The target was a BrnT family toxin from Verrucomicrobiota: MEFDWINSPAGLGDLTPREVEETFEDPFSIRLLPELDDSSDARYFILGRAVSGKLLFTVFWTDGKRYRIIQSRVMTEAEAGFYERKNAELNN

The starting binder was a nanobody, numbered here sequentially along its chain: QVQLVETGGGLVQPGGSLRLSCTASGFTFSIFFMTWYRQAPGKQRELVAVISSDGNITNYTDSVRGRFTISRDNTKNMVYLQMNSLKPEDTAVYYCNVFGRESWGQGTQVTVSS

Folding the sequences together gives this model.
Amino acid sequence: MEFDWINSPAGLGDLTPREVEETFEDPFSIRLLPELDDSSDARYFILGRAVSGKLLFTVFWTDGKRYRIIQSRVMTEAEAGFYERKNAELNN
Amino acid sequence: QVQLVETGGGLVQPGGSLRLSCTASGFTFSIFFMTWYRQAPGKQRELVAVISSDGNITNYTDSVRGRFTISRDNTKNMVYLQMNSLKPEDTAVYYCNVFGRESWGQGTQVTVSS
Repeated sequence: MEFDWINSPAGLGDLTPREVEETFEDPFSIRLLPELDDSSDARYFILGRAVSGKLLFTVFWTDGKRYRIIQSRVMTEAEAGFYERKNAELNN
Repeated sequence: QVQLVETGGGLVQPGGSLRLSCTASGFTFSIFFMTWYRQAPGKQRELVAVISSDGNITNYTDSVRGRFTISRDNTKNMVYLQMNSLKPEDTAVYYCNVFGRESWGQGTQVTVSS
């Protein structure tokens, strides 16, 4: 898994690139497809937990090998609730 | 456009086996966790199995553990469900999906009947 930060937007706010990369290593991460977008742009979403415990929502592009981060932020309460509920399904 | 097409269902006797296939297209398949769900008549859709993006982590609902095996082939964009020791309670429409996605295809019917 290789991240291309040279071409990624600078707008991570207080988040570090490492924190964002950590969420891709989260075994409970949820990677989502855009529901209304069937364009050739392979833009996807990930809900994941960094090592610090931060819950992040990230928009990224990928070809399967290389990842470009477009945007990342802390999850909303609704997103965190969804993350927890879907992972509870896995443990049932 | 995202497409997931389930095949391999059919009529089988108790104790028999079936292998379901799911063909994926329109997205970068290899990065997604994939699932099989099933829905029996009059029941809610339930999670059956899940597989991680690289295929190394799997989990199953208790009623199928030890009898069903989920697998994937990222070079062919395929997900499989090997179903052994089938029971009448396994009768359902089986759906493959991306983990976390709420849009469903037509599924494939599995009927286990003596």

The site spanned a strand region of the target (I30, R31, L32, Y44, F60), nearby loops including P27 to S29 and L33, and a helical face bearing F82, K86, E89 and L90. The nanobody met the strands mainly through CDR1, and the helical face through CDR2, CDR3 and framework residues. All structures and outcomes described here were predicted from models of the complex, and none was measured.

Each candidate was made from, and compared with, the template, meaning the best design up to that point. Replacements are always in the binder.

## Candidate 1

G100D ranked far worse than the starting template. Binder G100, in CDR3, had lightly brushed target I30, L32, F82 and K86, and with aspartate the complex could not be modelled reliably. A charge may be hard to accommodate among these mostly nonpolar neighbors, despite the nearby lysine.

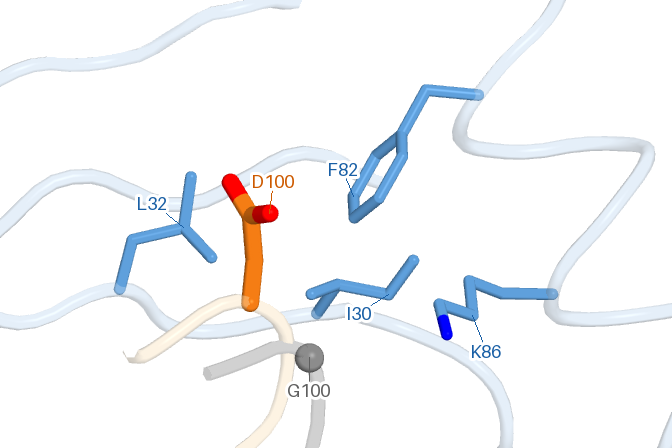
G100D near target I30, L32, F82 and K86, with the old side chain gray, the new one orange and target residues blue. Dashes in these pictures mark polar contacts in a single prediction; only those that persist from model to model count as bonds in the text.

## Candidate 2

S53E left the ranking essentially unchanged. The CDR2 serine had no consistent partner, whereas glutamate formed a salt bridge with target R31, and binder S103 gained a hydrogen bond to target E35. Ion pairs often repay little more than the cost of shedding water, which may apply here. The template was kept.

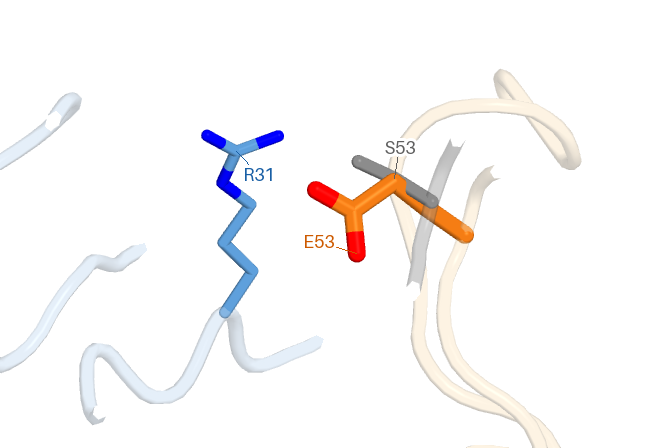
S53E beside target R31.

## Candidate 3

N56G/I57V/F99M was predicted to destabilize the complex severely, and no dependable binding mode emerged. The two CDR2 residues had lacked regular contacts, while F99 in CDR3 had rested against target I30, K86 and L90. Loss of that ring is a plausible cause, although it was not tested alone.

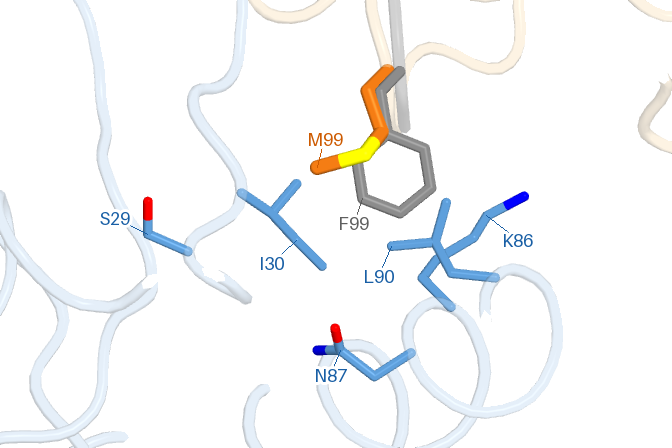
F99M with target S29, I30, K86, N87 and L90.

## Candidate 4

T28R/F32R/V50A/G100A underperformed badly in silico. Binder T28 had hydrogen-bonded to target Y44, binder F32 had covered target R31, L32, L33 and Y44, and binder V50 had met target L90. The candidate had no trustworthy placement. An arginine at 32 could be repelled by target R31, but any of the replacements might have contributed.

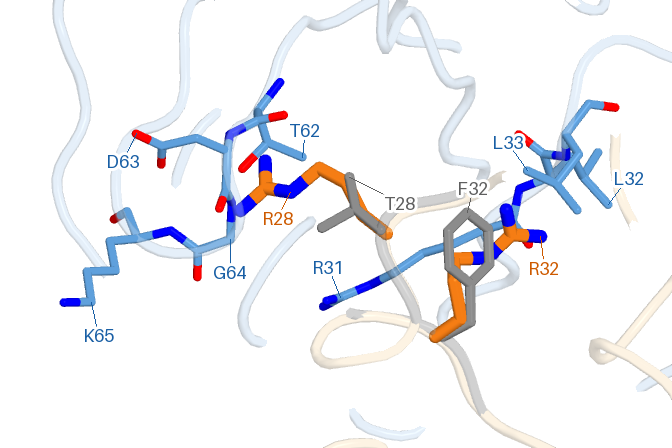
F32R and T28R laid onto the earlier pose, near target R31, L32, L33 and T62 to K65.

## Candidate 5

For F33P/S53F/G100R, the predicted effect was strongly negative. None of the original residues had made more than a glancing contact, so lost interactions do not explain why the model became unreliable. Proline may have distorted CDR1, or the larger side chains may have crowded the interface.

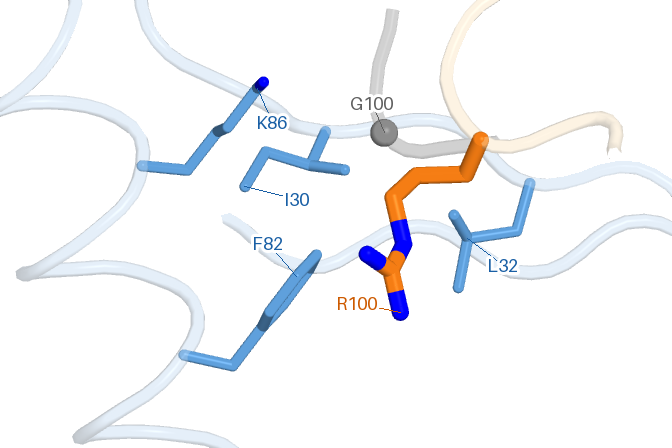
G100R among target I30, L32, F82 and K86.

## Candidate 6

T28S/F33G/S53P/I57R ranked worse than the template. Binder S28 only grazed target Y44, where threonine had provided both packing and hydrogen bonds. Binder G33 lost a faint contact with target P27, while binder P53 and R57 just reached target R31 and P27, respectively. These marginal gains apparently did not offset the losses.

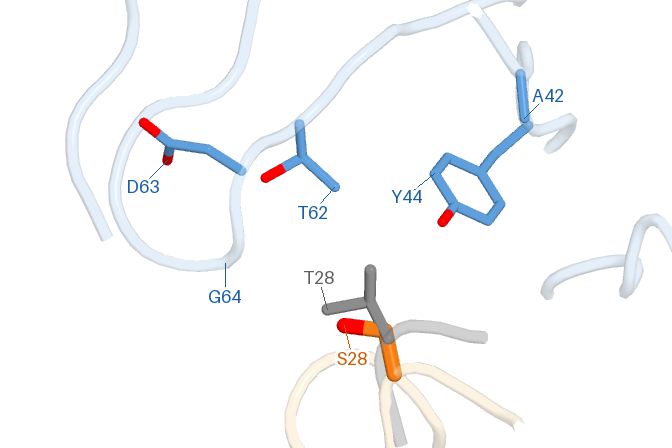
T28S near target Y44, T62, D63 and G64.

## Candidate 7

F27I was expected to be a much weaker binder. The CDR1 phenylalanine had leaned against target L33, and with isoleucine the nanobody's position became uncertain. Since both residues are hydrophobic, shape probably mattered: the ring may have reached the target better or supported the loop itself.

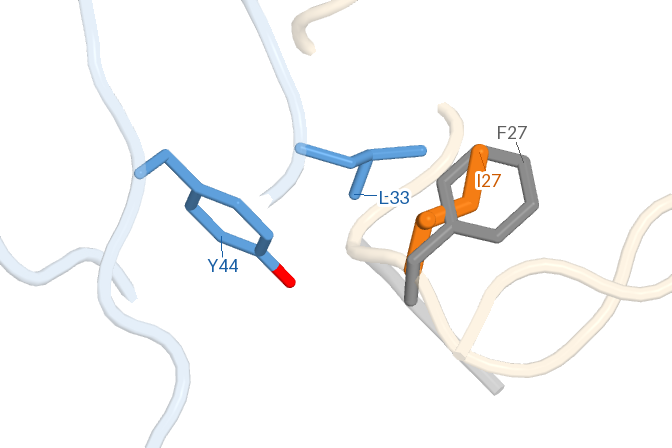
F27I laid onto the earlier pose, with target L33 and Y44.

## Candidate 8

With V98E, the ranking fell sharply. Binder V98, in CDR3, had also touched target L33, and the glutamate version gave no credible complex. A carboxylate is poorly suited to a leucine surface, and burying one there would probably be costly.

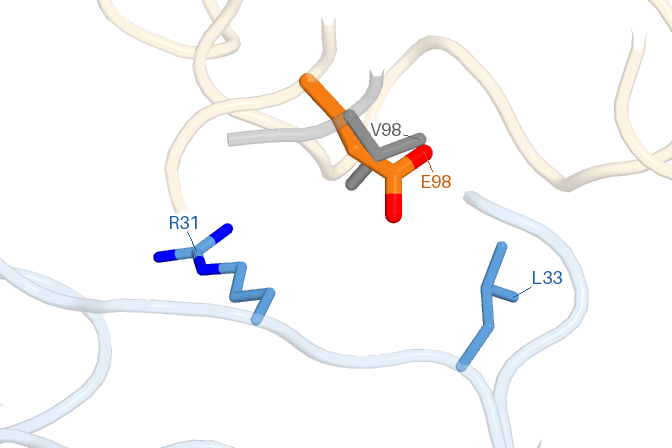
V98E near target R31 and L33.

## Candidate 9

T28S/F32N/F33L/E102R underperformed the template in silico by a wide margin, leaving the binding geometry unresolved. Binder F33 and E102 had been peripheral, whereas T28 and F32 had both engaged target Y44. Asparagine could hardly reproduce the broad surface of binder F32, though its share of the loss is unknown.

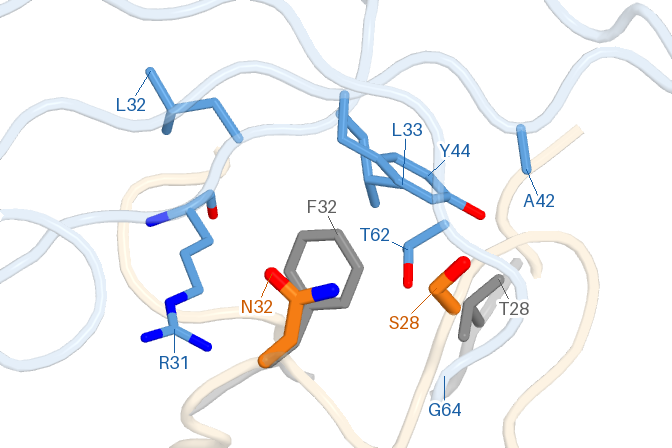
F32N and T28S laid onto the earlier pose, near target R31, L32, L33 and Y44.

## Candidate 10

F27M/S30H/F32Q/F99S was predicted to be strongly destabilizing, and its placement could not be trusted. Binder S30 had only skimmed target G64, but the three phenylalanines had together contacted target I30 to L33, Y44, K86 and L90. Removing so much aromatic surface at once probably left too little to hold the nanobody.

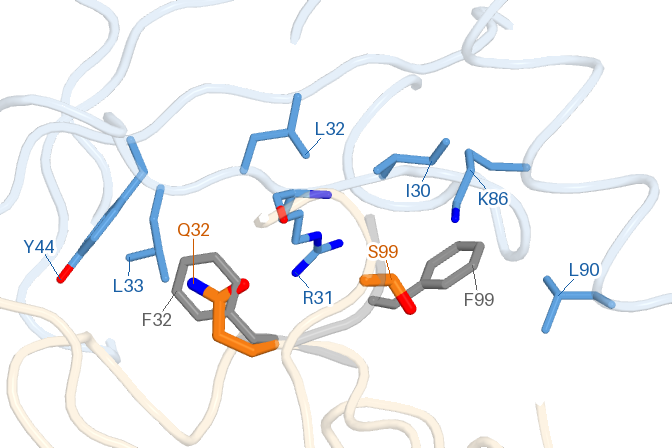
F99S and F32Q laid onto the earlier pose, with target I30 to L33, Y44, K86 and L90.

## Candidate 11

S30T/I31N/F99L/G100Y ranked far below the template and yielded no convincing model. Binder I31 had sat against target Y44 and F60, with a backbone hydrogen bond to target R31. Asparagine is a poor match for those aromatic rings, but the simultaneous CDR3 changes prevent a firm attribution.

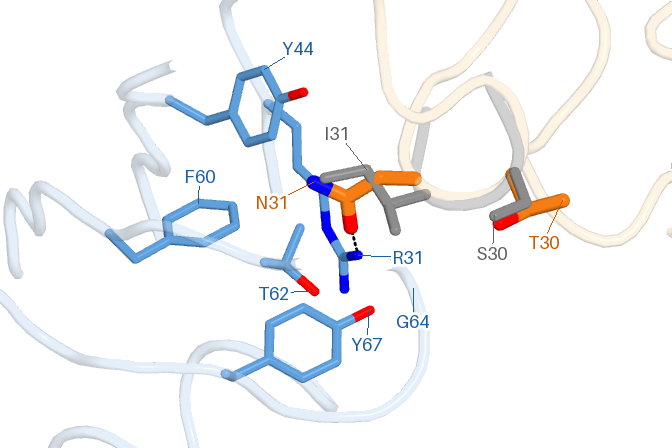
I31N and S30T near target R31, Y44, F60 and G64.

## Candidate 12

The predicted effect of T28V/F33W/R101F was negative. Binder V28 lost one hydrogen bond to target Y44 but kept the backbone bond and the packing, and also reached target D63. Binder W33 brushed target P27 and L90, and binder F101 lay more firmly against target L33 than arginine had. These contacts do not readily account for the decline.

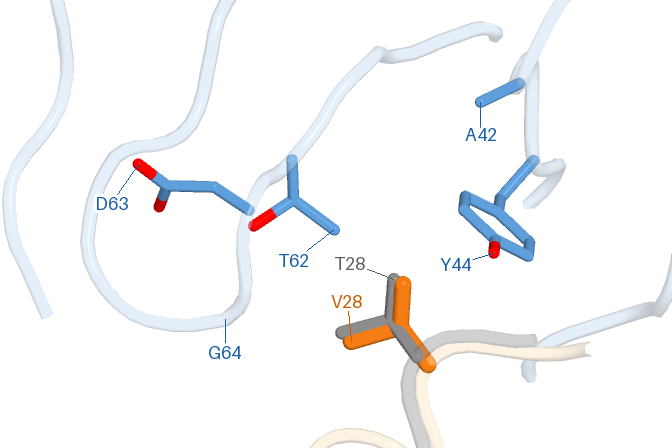
T28V with target Y44, T62, D63 and G64.

## Candidate 13

F33N/N56S/F99Y outperformed the template in silico and replaced it. Binder Y99 retained the contacts with target I30, K86 and L90, added F28 and S29, and hydrogen-bonded to the backbone of K86 and N87. Binder N33 traded a faint touch on target P27 for a hydrogen bond to the target S29 backbone, while binder S56 remained unengaged.

Elsewhere, binder Y37 gained a bond to target K86, binder T28 loosened its hold on target Y44, and binder V98 left target L33. Satisfying target backbone groups while keeping an aromatic ring may explain the gain, but no single replacement can be credited.

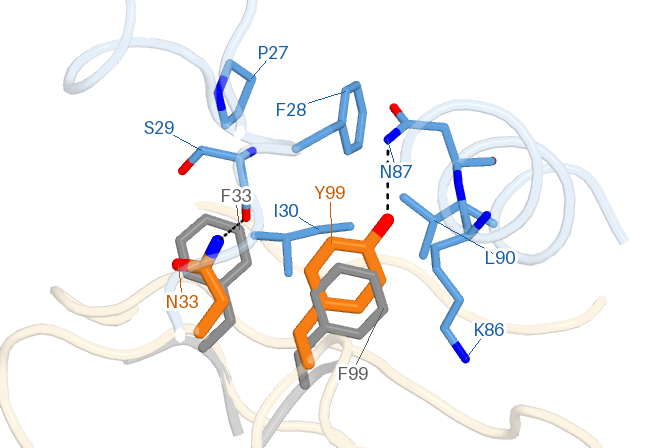
F99Y and F33N with target P27 to I30, K86, N87 and L90.

## Candidate 14

T28L was predicted to stabilize the complex, and became part of the template. Leucine gave up the remaining hydrogen bond from this position to target Y44 and settled against target D63. Binder N59 and Y99 also lost interactions with target L90. The longer side chain may have fitted the D63 loop better, though the contacts alone make the benefit hard to explain.

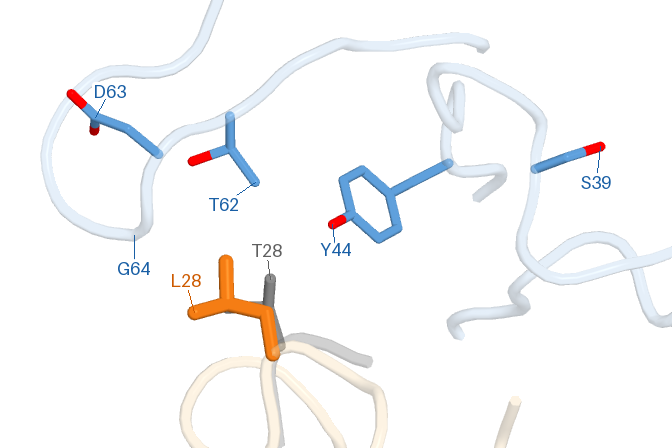
T28L near target Y44, T62, D63 and G64.

## Candidate 15

N33T/V50M/G100D/E102I was expected to bind much more weakly. Binder T33 lost the hydrogen bond to target S29, and binder M50 kept the contact with target L90. Binder D100 now formed a salt bridge with target K86, and binder I102 reached target L33 and L36.

Binder R101 gained packing on target L32 and F82, but binder Y37 lost its bonds to target K86 and E89, and binder Y99 left target F28. The new contacts apparently could not compensate. Aspartate at 100 could thus fit, yet both candidates carrying it ranked poorly.

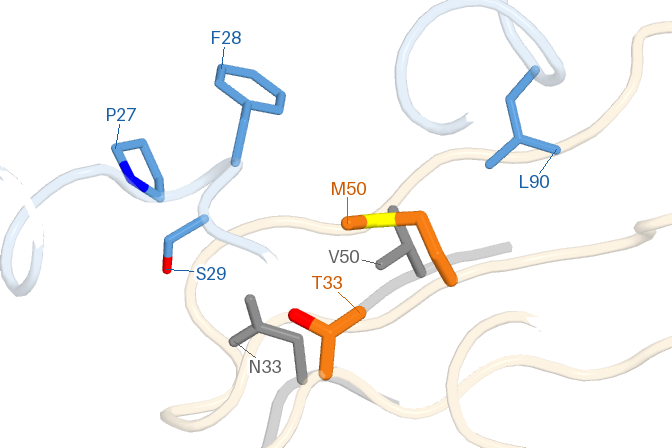
N33T and V50M with target P27, F28, S29 and L90.

## Candidate 16

S30R/S52N/D54K/I57F ranked better, and all four replacements were carried forward. Binder I57 had by now come to rest on target P27, and phenylalanine extended that contact to target F28. Binder R30 grazed target G64 and K65, binder N52 grazed target P27, and binder K54 found no regular partner. Aromatic packing against proline and phenylalanine is a likely contributor, although the added positive charge might also have helped on this acidic target.

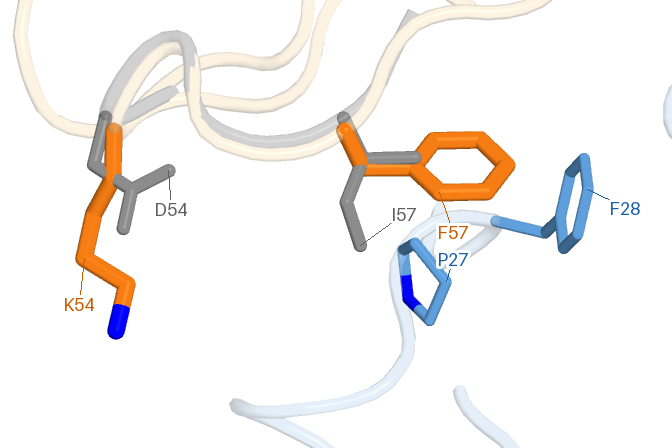
I57F and D54K, with target P27 and F28.

## Candidate 17

N52R/S53N/Y99N underperformed in silico. Binder R52 gained hydrogen bonds to target P27 and N87 and contacts with F28 and L90, while binder N53 still only skimmed target R31. Binder N99 lost tyrosine's bonds to target K86 and N87, instead meeting I30 and F82 and pairing with the L33 backbone.

The nanobody shifted, bringing binder L28 from target D63 to Y44 and breaking the bonds from binder I31 and N33 to target R31 and S29. This suggests, without proving, that tyrosine had helped hold the binder in register.

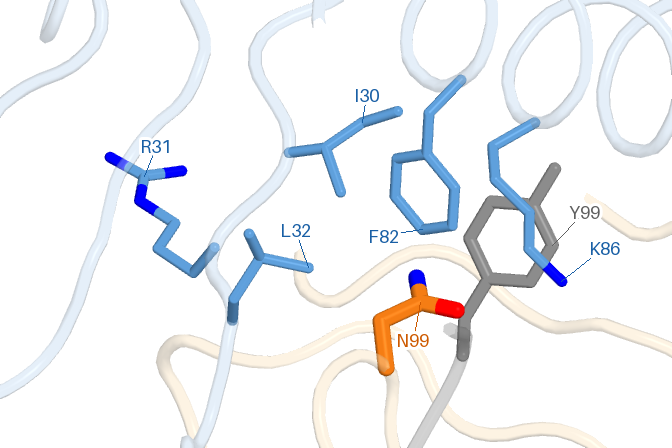
Y99N with the old binder laid onto the new pose, near target I30, R31, L32, F82 and K86.

## Candidate 18

F57G had a negative predicted effect, so phenylalanine was retained. Glycine lost the packing against target P27 and F28 and made no lasting contact of its own. This lone replacement supports a contribution from the ring, although glycine may also have loosened CDR2.

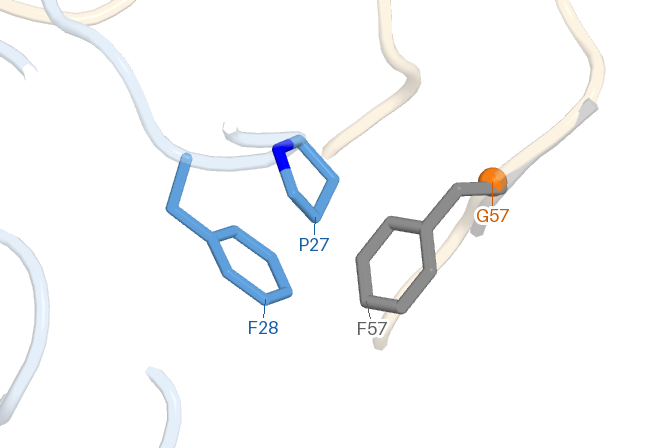
F57G beside target P27 and F28.

## The resulting design

The best design was candidate 16, which carried T28L/S30R/F33N/S52N/D54K/N56S/I57F/F99Y. It ranked far better than the start, and its interface was predicted with confidence.

Its sequence was: QVQLVETGGGLVQPGGSLRLSCTASGFLFRIFNMTWYRQAPGKQRELVAVINSKGSFTNYTDSVRGRFTISRDNTKNMVYLQMNSLKPEDTAVYYCNVYGRESWGQGTQVTVSS

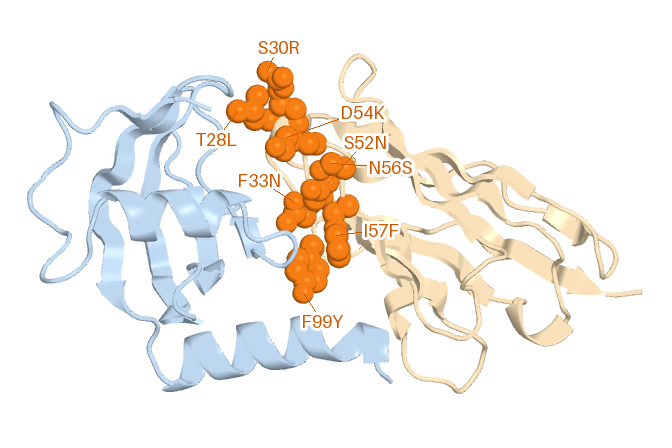
The whole final complex, with the target pale blue, the binder pale orange and side chains differing from the start as orange spheres.

## What the predictions favored

The predictions favored hydrophobic and aromatic packing, supported by hydrogen bonds to the target backbone. In CDR1, binder I31 and F32 covered target R31 to L33, Y44 and F60, and binder L28 met target D63. The small polar binder N33 bonded to target S29. In CDR2, an aromatic residue at 57 suited target P27 and F28. In CDR3, tyrosine at 99 linked target F28 to I30 with the helix backbone at K86 and N87. Binder L47, V50 and N59 surrounded target L90, while binder Y37 bonded to target E89 and binder E102 paired with target K86.

The models argued against isoleucine at binder position 27, glutamate at 98, glycine at 57 and aspartate at 100. Every candidate that replaced binder I31, F32 or G100, or removed the ring at 99, also ranked lower, though mostly alongside other changes. Added salt bridges were not enough to improve the ranking, and the preferred designs kept the aromatic core while extending its packing and backbone hydrogen bonds.